# A helical minibinder on the surface of VapC

The starting design was a 70-residue minibinder that lay with its third and fourth helices against the bacterial ribonuclease VapC.

Target sequence: MAAPDGLLDTNILVYAFTTDPRCATAEKLLAKGCLVSVQGLNEFANVAHRKLGMSWSEIGDALTIIRTLCPRILPLDVETHAEAVAQAGRHGLSFYDALVIAAALRANCATLWSEDMQHGRIIDGRLRILNPFAVE

Starting binder sequence: ERFAFYYRLPAEERAFLRRRGGKDFERIMRRQRVVDIAFEAGSITEEQYEAFLEYQLERLRELYRELAAA

Predicted structure:
């Protein structure tokens, strides 16, 4: 049957390809075939290169896996950008957090999986932000 | 847990890579682990799985050849 419908934030993608203890939880979420956004892929490439020291070849291999496991890739377009501006203003979010939230809202996701945003926060009454690494 | 793709290499190449492969070896194994878990979860087809498996095996063979030549 269809995989669970949730959007993965950048740190989830990063942890799945590292030896960090959070990798096991991140691997499971990625393996479920959740959604990812183009903005999240861009940030993954930047973090993997700058902070993990991955070569562009290694980054390309990882991105191929991500795109295959998560074939629904949410675009970064003018409409998502405009929604992000509105969300940043409405909720006092950093712009990049607002971009991820905007993508999730436009895709009608119920869940945004993110370590860096407030666990349990509900955006516009319909998008729940959950930290997958928060203890039960 | 061990996945089958690594054991498709000859034992001496496996031992060499475990000893000499370093970060490059670990990253290849990590990438294939994600694929293995996705296959067990039913998220990718057998055809996709075998394609990734063959790709990662070739990466290990390339790494072995490169390190053995040095």
């Amino acid at each position: 049957m269809a995989a669970p419908d949730g959007l993965l934030d950048t740190n989830i993608l990063v942890y799945a390809f590292t030896t960090d203890p959070r990798c096991a939880t991140a691997e499971k979420l990625l393996a479920k075939g959740c959604l990812v956004s183009v903005q999240g892929l861009n940030e993954f490439a930047n973090v993997a290169h700058r902070k993990l020291g991955m070569s562009w070849s290694e980054i390309g291999d990882a991105l191929t896996i991500i795109r295959t496991l998560c074939p629904r890739i949410l675009p970064l377009d003018v409409e998502t950008h405009a929604e992000a501006v509105a969300q940043a203003g409405r909720h006092g979010l950093s712009f990049y957090d607002a971009l991820v939230i905007a993508a999730a809202l436009r895709a009608n996701c119920a869940t945004l999986w993110s370590e860096d945003m407030q666990h349990g926060r509900i955006i516009d009454g319909r998008l729940r932000i959950l930290n997958p690494f928060a203890v039960e | 847990e061990r996945f089958a793709f690594y054991y498709r290499l000859p034992a001496e190449e496996r031992a060499f890579l475990r000893r000499r492969g370093g970060k490059d070896f670990e990253r290849i194994m990590r990438r294939q682990r994600v694929v293995d878990i996705a296959f067990e979860a039913g998220s990718i087809t057998e055809e996709q799985y075998e394609a990734f498996l063959e790709y990662q095996l070739e990466r290990l063979r390339e790494l072995y050849r490169e390190l053995a030549a040095a």

All structures and effects described here were computed predictions, and none was tested by experiment.

Helix 3 supplied most of the interface. Its V34, V35 and A38 covered a hydrophobic patch formed by target F17, L30, A31, I65 and L69. Around that patch, binder arginines paired with acidic side chains: R27 with target E58, R31 with target D61, and both R30 and R33 with target E27. A loop carrying binder S43 led into helix 4, where F52 and Y55 also met the target. Substitutions below always refer to the binder.

## The hydrophobic patch and the connecting loop

The F52->V design was predicted to be a worse binder than the start, which remained the current lead. The phenylalanine had rested on target I65 and T68, and the shorter valine probably could not span that surface. The variant could not be placed reliably, so its contacts were unknown.

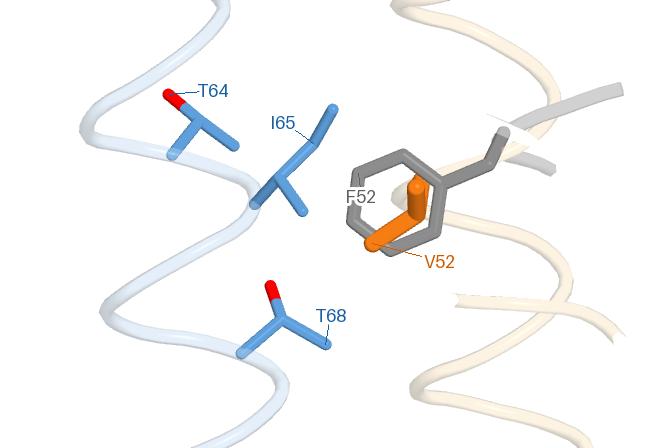
Binder F52->V beside target T64, I65 and T68, with the old side chain gray, the new one orange and target residues blue. Here and below, any dashes link polar atoms that lie close in one sampled model; the text goes by what most predictions agree on, which may be fewer bonds.

Predicted affinity after R31->Y/S43->Y was greatly reduced. Binder R31 had lain against target F17, A62 and I65 while pairing with D61, and binder S43 had hydrogen-bonded to the backbone of target A31. No dependable pose emerged. The missing charge or a bulky ring in the loop could each have contributed.

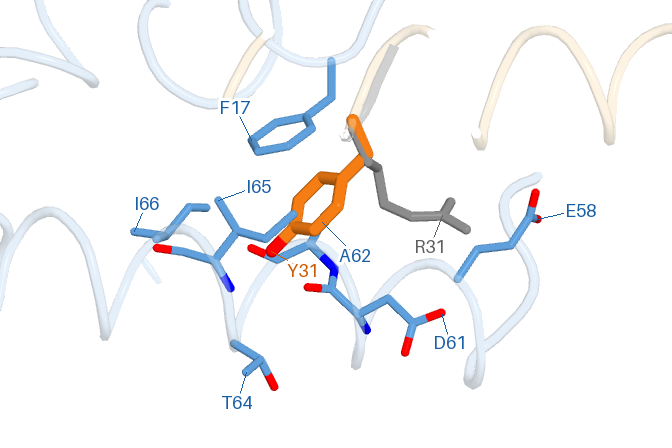
Binder R31->Y, laid onto the earlier design's pose, near target F17, D61, A62 and I65.

The modelled interaction suffered badly in the D24->N/V34->A/I44->K design, and its placement became uncertain. Binder D24 had sat near the like charge of target E58, so neutralizing it seemed an unlikely cause. More plausibly, alanine gave up the packing of binder V34 on target F17 and L30, or lysine put a charge where binder I44 had grazed target T68 and L69.

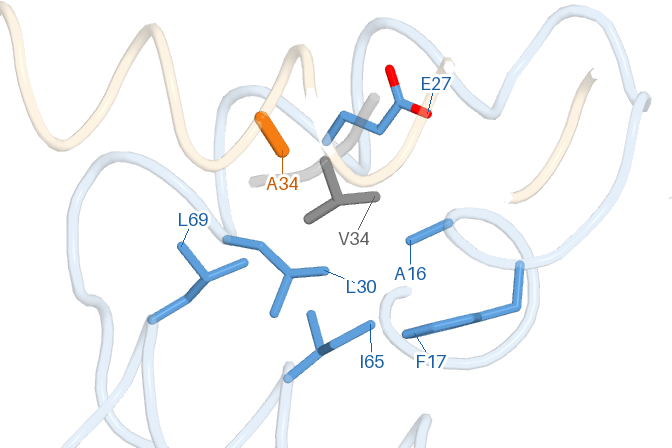
Binder V34->A among target A16, F17, L30 and I65.

## The edge at target E27 and K28

When introduced into the starting binder, E1->R/I37->V greatly improved predicted binding, and this design became the current lead. Binder position 1 made no lasting target contact before or after. Binder I37 had touched target E27 and A31, whereas valine kept only E27, and binder V34 now reached target A16. A smaller side chain may have let the helix settle differently, but the contacts did not explain so large a gain, and neither substitution was tested alone.

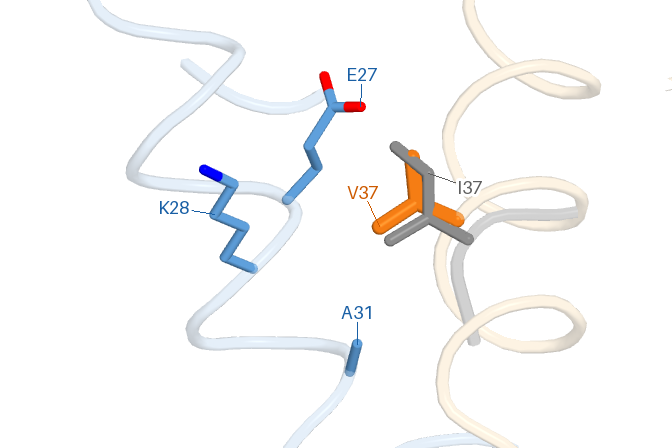
Binder I37->V beside target E27, K28 and A31.

V37->R gave what was expected to be a far worse binder than the current lead, with no trustworthy pose. Valine had packed against target E27, which might seem an inviting partner for arginine. However, target K28 lay next door, and a long, positive side chain probably met crowding or repulsion there.

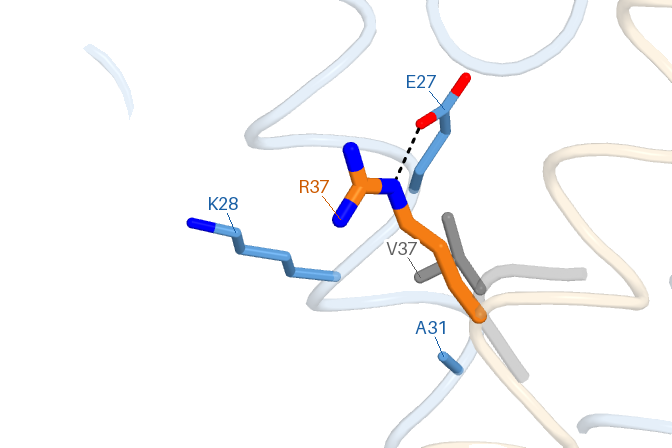
Binder V37->R beside target E27, K28 and A31.

## Between target F17 and the acidic rims

Computed affinity fell sharply after R27->S/S43->E/Y55->F, and the binder's position was unresolved. Binder R27 had paired with target E58, leaned on M54 and hydrogen-bonded to the backbone of L52, a reach that serine could hardly match. Phenylalanine lacked the hydroxyl with which binder Y55 had bonded to target D61, and glutamate may have upset the loop's bond to target A31. The share of each substitution was unclear.

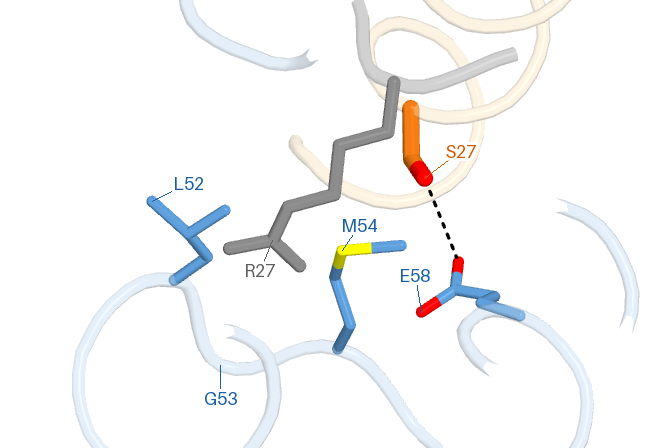
Binder R27->S near target L52, G53, M54 and E58.

The predicted interaction benefited from R31->F, which was carried into the current lead. Phenylalanine gave up the salt bridge to target D61 but still packed against target F17, D61, A62 and I65, and it added M54. Binder R27 also gained packing on target E58. This single substitution suggested that covering this largely nonpolar site could matter more than pairing with its acid.

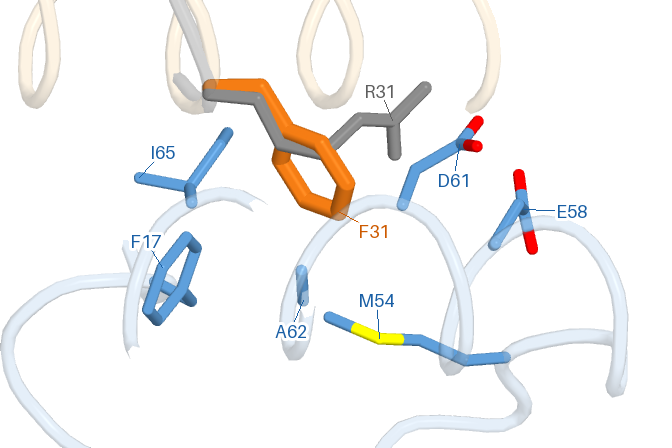
Binder R31->F among target F17, M54, D61, A62 and I65.

Introducing V35->K/V37->H/Y55->R severely impaired modelled binding and left no reliable complex. Binder V35 had covered target I65, V37 had fitted against target E27 and K28, and Y55 had bonded to target D61. A lysine facing isoleucine was a likely liability, since burying a charge is costly, although histidine's bulk or the loss of the tyrosine could also have mattered.

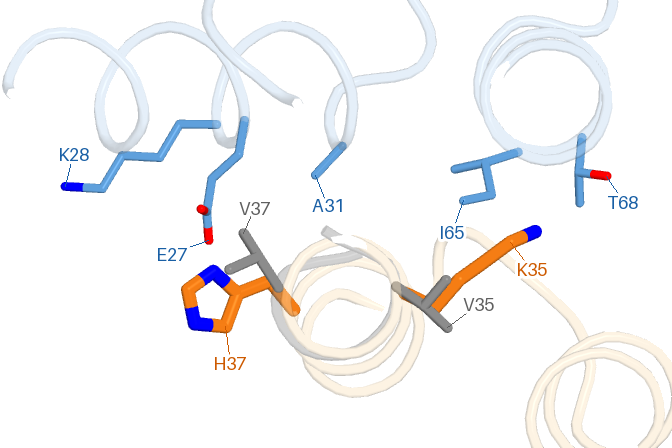
Binder V37->H and V35->K near target E27, K28, A31, I65 and T68.

F31->I/S43->E was predicted to make a much worse binder, and no clear pose was found. Isoleucine, branched close to the backbone, may have failed to fill the space between target F17, M54 and I65 as the ring had. Glutamate's side chain, unlike serine's, could not donate a hydrogen bond to the backbone of target A31. Both designs containing S43->E had fared badly, though neither isolated it.

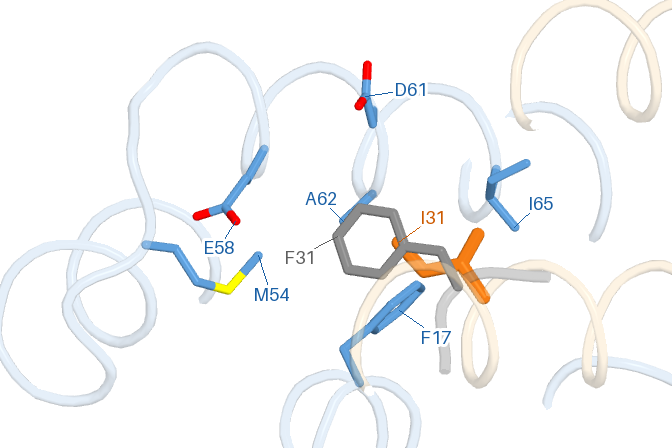
Binder F31->I among target F17, M54, D61, A62 and I65.

Expected affinity after R30->K/R33->K/V37->R was far lower, again without a settled pose. Binder R30 and R33 had both paired with target E27, and R30 had also touched target F17 and C23 and bonded to the backbone of A16. Lysines preserved the charge but offered fewer hydrogen bonds. Because V37->R had been very damaging alone, the result said little about them.

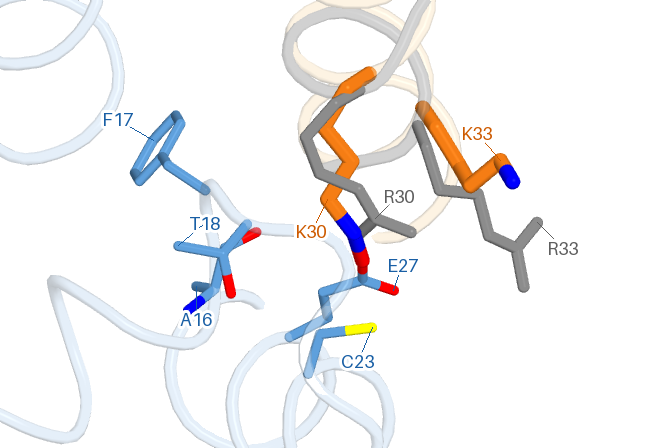
Binder R30->K and R33->K near target A16, F17, C23 and E27.

The computed interaction benefited greatly from D24->R/F31->R/R33->S, and this design became the current lead. Binder R24 only brushed target E58, but it replaced a like charge with an opposite one. Binder S33 hydrogen-bonded to target E27 in place of a salt bridge, while the restored R31 regained its pairing with target D61 and lost the ring's contact with M54.

Elsewhere, binder E26 and R30 reached target T19, and R30 bonded to the backbone of target T18. Binder R27 stopped packing on target E58, and binder R59 lost a salt bridge to target D61. Since phenylalanine had earlier outdone arginine at position 31, the gain probably came from relieving repulsion at 24, shortening the side chain at 33, or both.

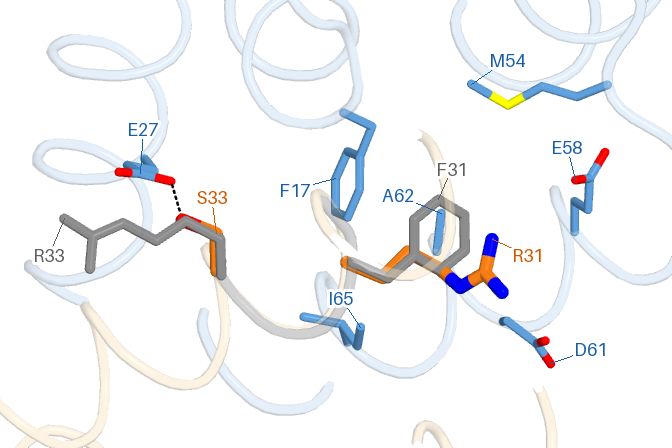
Binder F31->R and R33->S near target F17, E27, M54, D61 and I65.

## The target's T18 loop and I65 helix

When placed in the current lead, R30->T/V37->K strongly impaired predicted binding and left the pose in doubt. Binder R30 had bonded to the backbones of target A16 and T18, packed along F17, T18, T19 and C23, and paired with E27. Threonine was presumably too short for that role. Lysine at binder position 37 also resembled the harmful arginine, so either substitution might have sufficed.

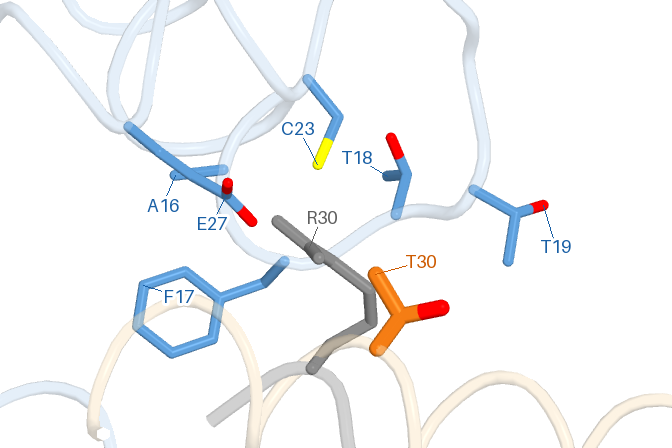
Binder R30->T beside target A16, F17, T18, T19, C23 and E27.

R31->A yielded a worse binder in the prediction, though it still docked. Alanine kept contact with target F17 but lost D61, A62 and I65, along with the salt bridge. Binder E26 also left target T19, and binder F52 left target T64. Together with the phenylalanine result, this implied that position 31 needed enough bulk to cross the site.

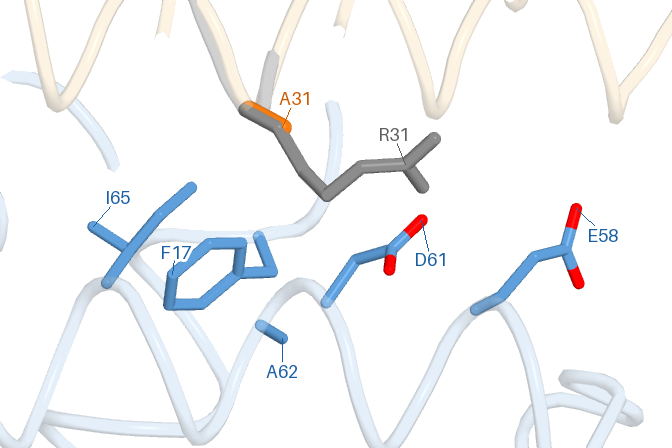
Binder R31->A among target F17, D61, A62 and I65.

Modelled affinity was reduced after R30->K/S43->N/F52->Y. Binder K30 kept the salt bridge to target E27 but lost the backbone bonds to A16 and T18. New hydrogen bonds formed from binder N43 to the backbone of target L69 and from binder Y52 to target T68. Meanwhile, binder R27 lost its bond to target L52, and binder E26, V34 and Y52 each shed some packing. The new bonds apparently did not repay these losses, although no single substitution could be blamed.

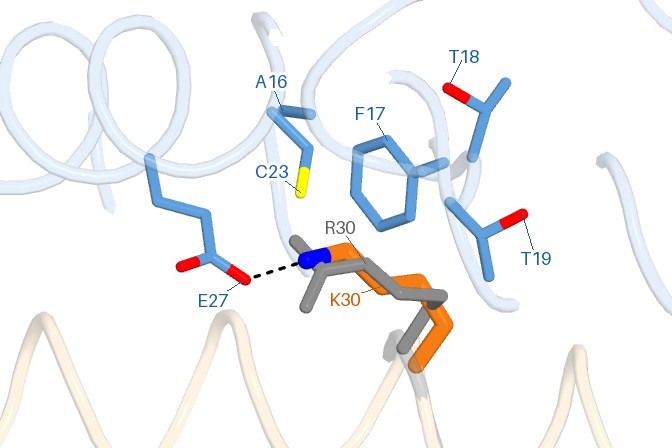
Binder R30->K beside target A16, F17, T18, T19, C23 and E27.

The predicted interaction suffered with I44->L/F52->V. Binder L44 rested on target L69, which isoleucine had only skimmed, and binder R59 gained polar contacts with target S57 and D61. However, binder V52 kept only target I65, losing T64 and T68, and binder V34 slipped off I65. As F52->V had also hurt alone, the missing ring was the likelier cause.

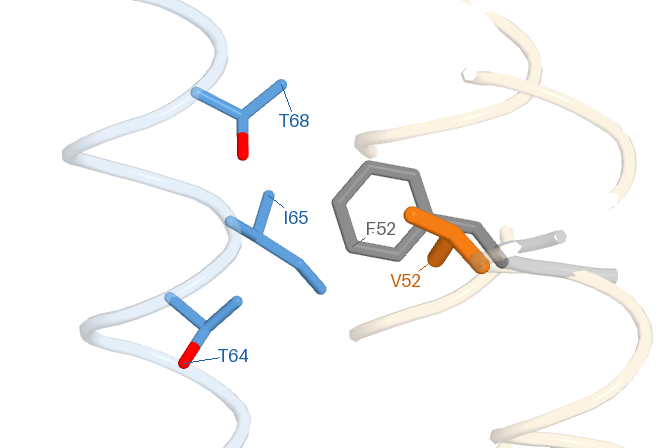
Binder F52->V beside target T64, I65 and T68.

Adding R30->Y/A38->F to the current lead greatly weakened computed binding, and no convincing placement remained. Tyrosine could not reproduce the salt bridge from binder R30 to target E27 and was unlikely to match its backbone bonds. Binder A38 had fitted against target A31 and L69, where a phenyl ring probably lacked room. The two effects could not be separated.

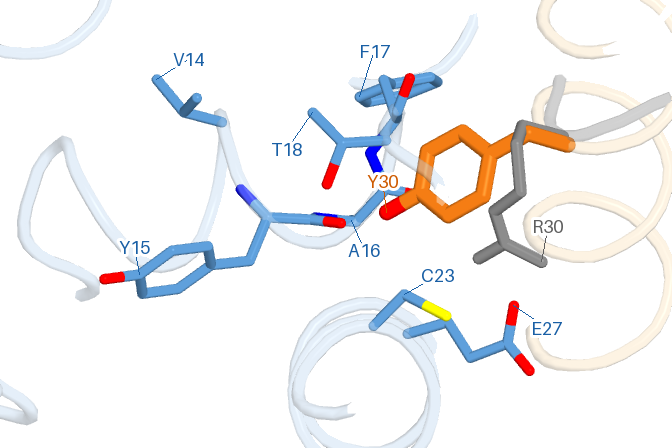
Binder R30->Y, laid onto the earlier design's pose, near target A16, F17, T18, C23 and E27.

R8->N/R31->G/Q56->F was expected to be a worse binder than the current lead. Binder position 8 had no stable target contact in either form, and F56 packed on target I65, which glutamine had scarcely reached. Binder G31 barely met target F17 and I65, and binder F52 lost target T64. The result echoed R31->A, suggesting that the emptied site, perhaps with a looser helix, outweighed the new packing.

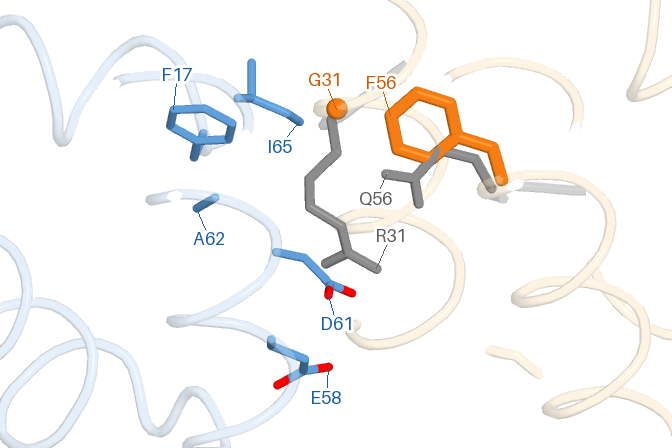
Binder R31->G and Q56->F near target F17, D61, A62 and I65.

## The whole interface

The best design overall carried E1->R/D24->R/R33->S/I37->V relative to the start and was predicted to bind far better, in a well-defined pose.

Final binder sequence: RRFAFYYRLPAEERAFLRRRGGKRFERIMRRQSVVDVAFEAGSITEEQYEAFLEYQLERLRELYRELAAA

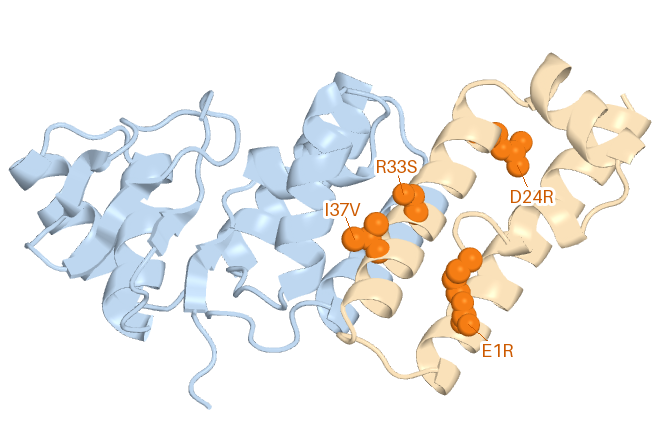
The final complex, with the target pale blue, the binder pale orange and side chains that differ from the start as orange spheres.

The predictions favored a nonpolar center over target F17, I65 and L69, built from binder V34, V35 and a small A38, with phenylalanine at 52 spanning target T64, I65 and T68. Binder position 31 called for a large side chain. Arginine served, and phenylalanine did better in the one direct comparison, though it was never combined with R24 and S33.

Around that center, the favored designs kept arginines at binder positions 27 and 30, which joined salt bridges to target E58 and E27, respectively, with hydrogen bonds to the target backbone. They also kept the hydroxyls of binder S43 and Y55. The best had a positive residue at 24 near target E58, a small polar one at 33 and a compact valine at 37, although each arrived alongside other substitutions.

The clearest things to avoid, by prediction, were arginine at binder position 37 and small side chains at 31 or 52. Combined substitutions argued more tentatively against other large polar residues at 37, charge at 35 or 43, bulk at 38, and shortening or replacing the arginines at 27 and 30.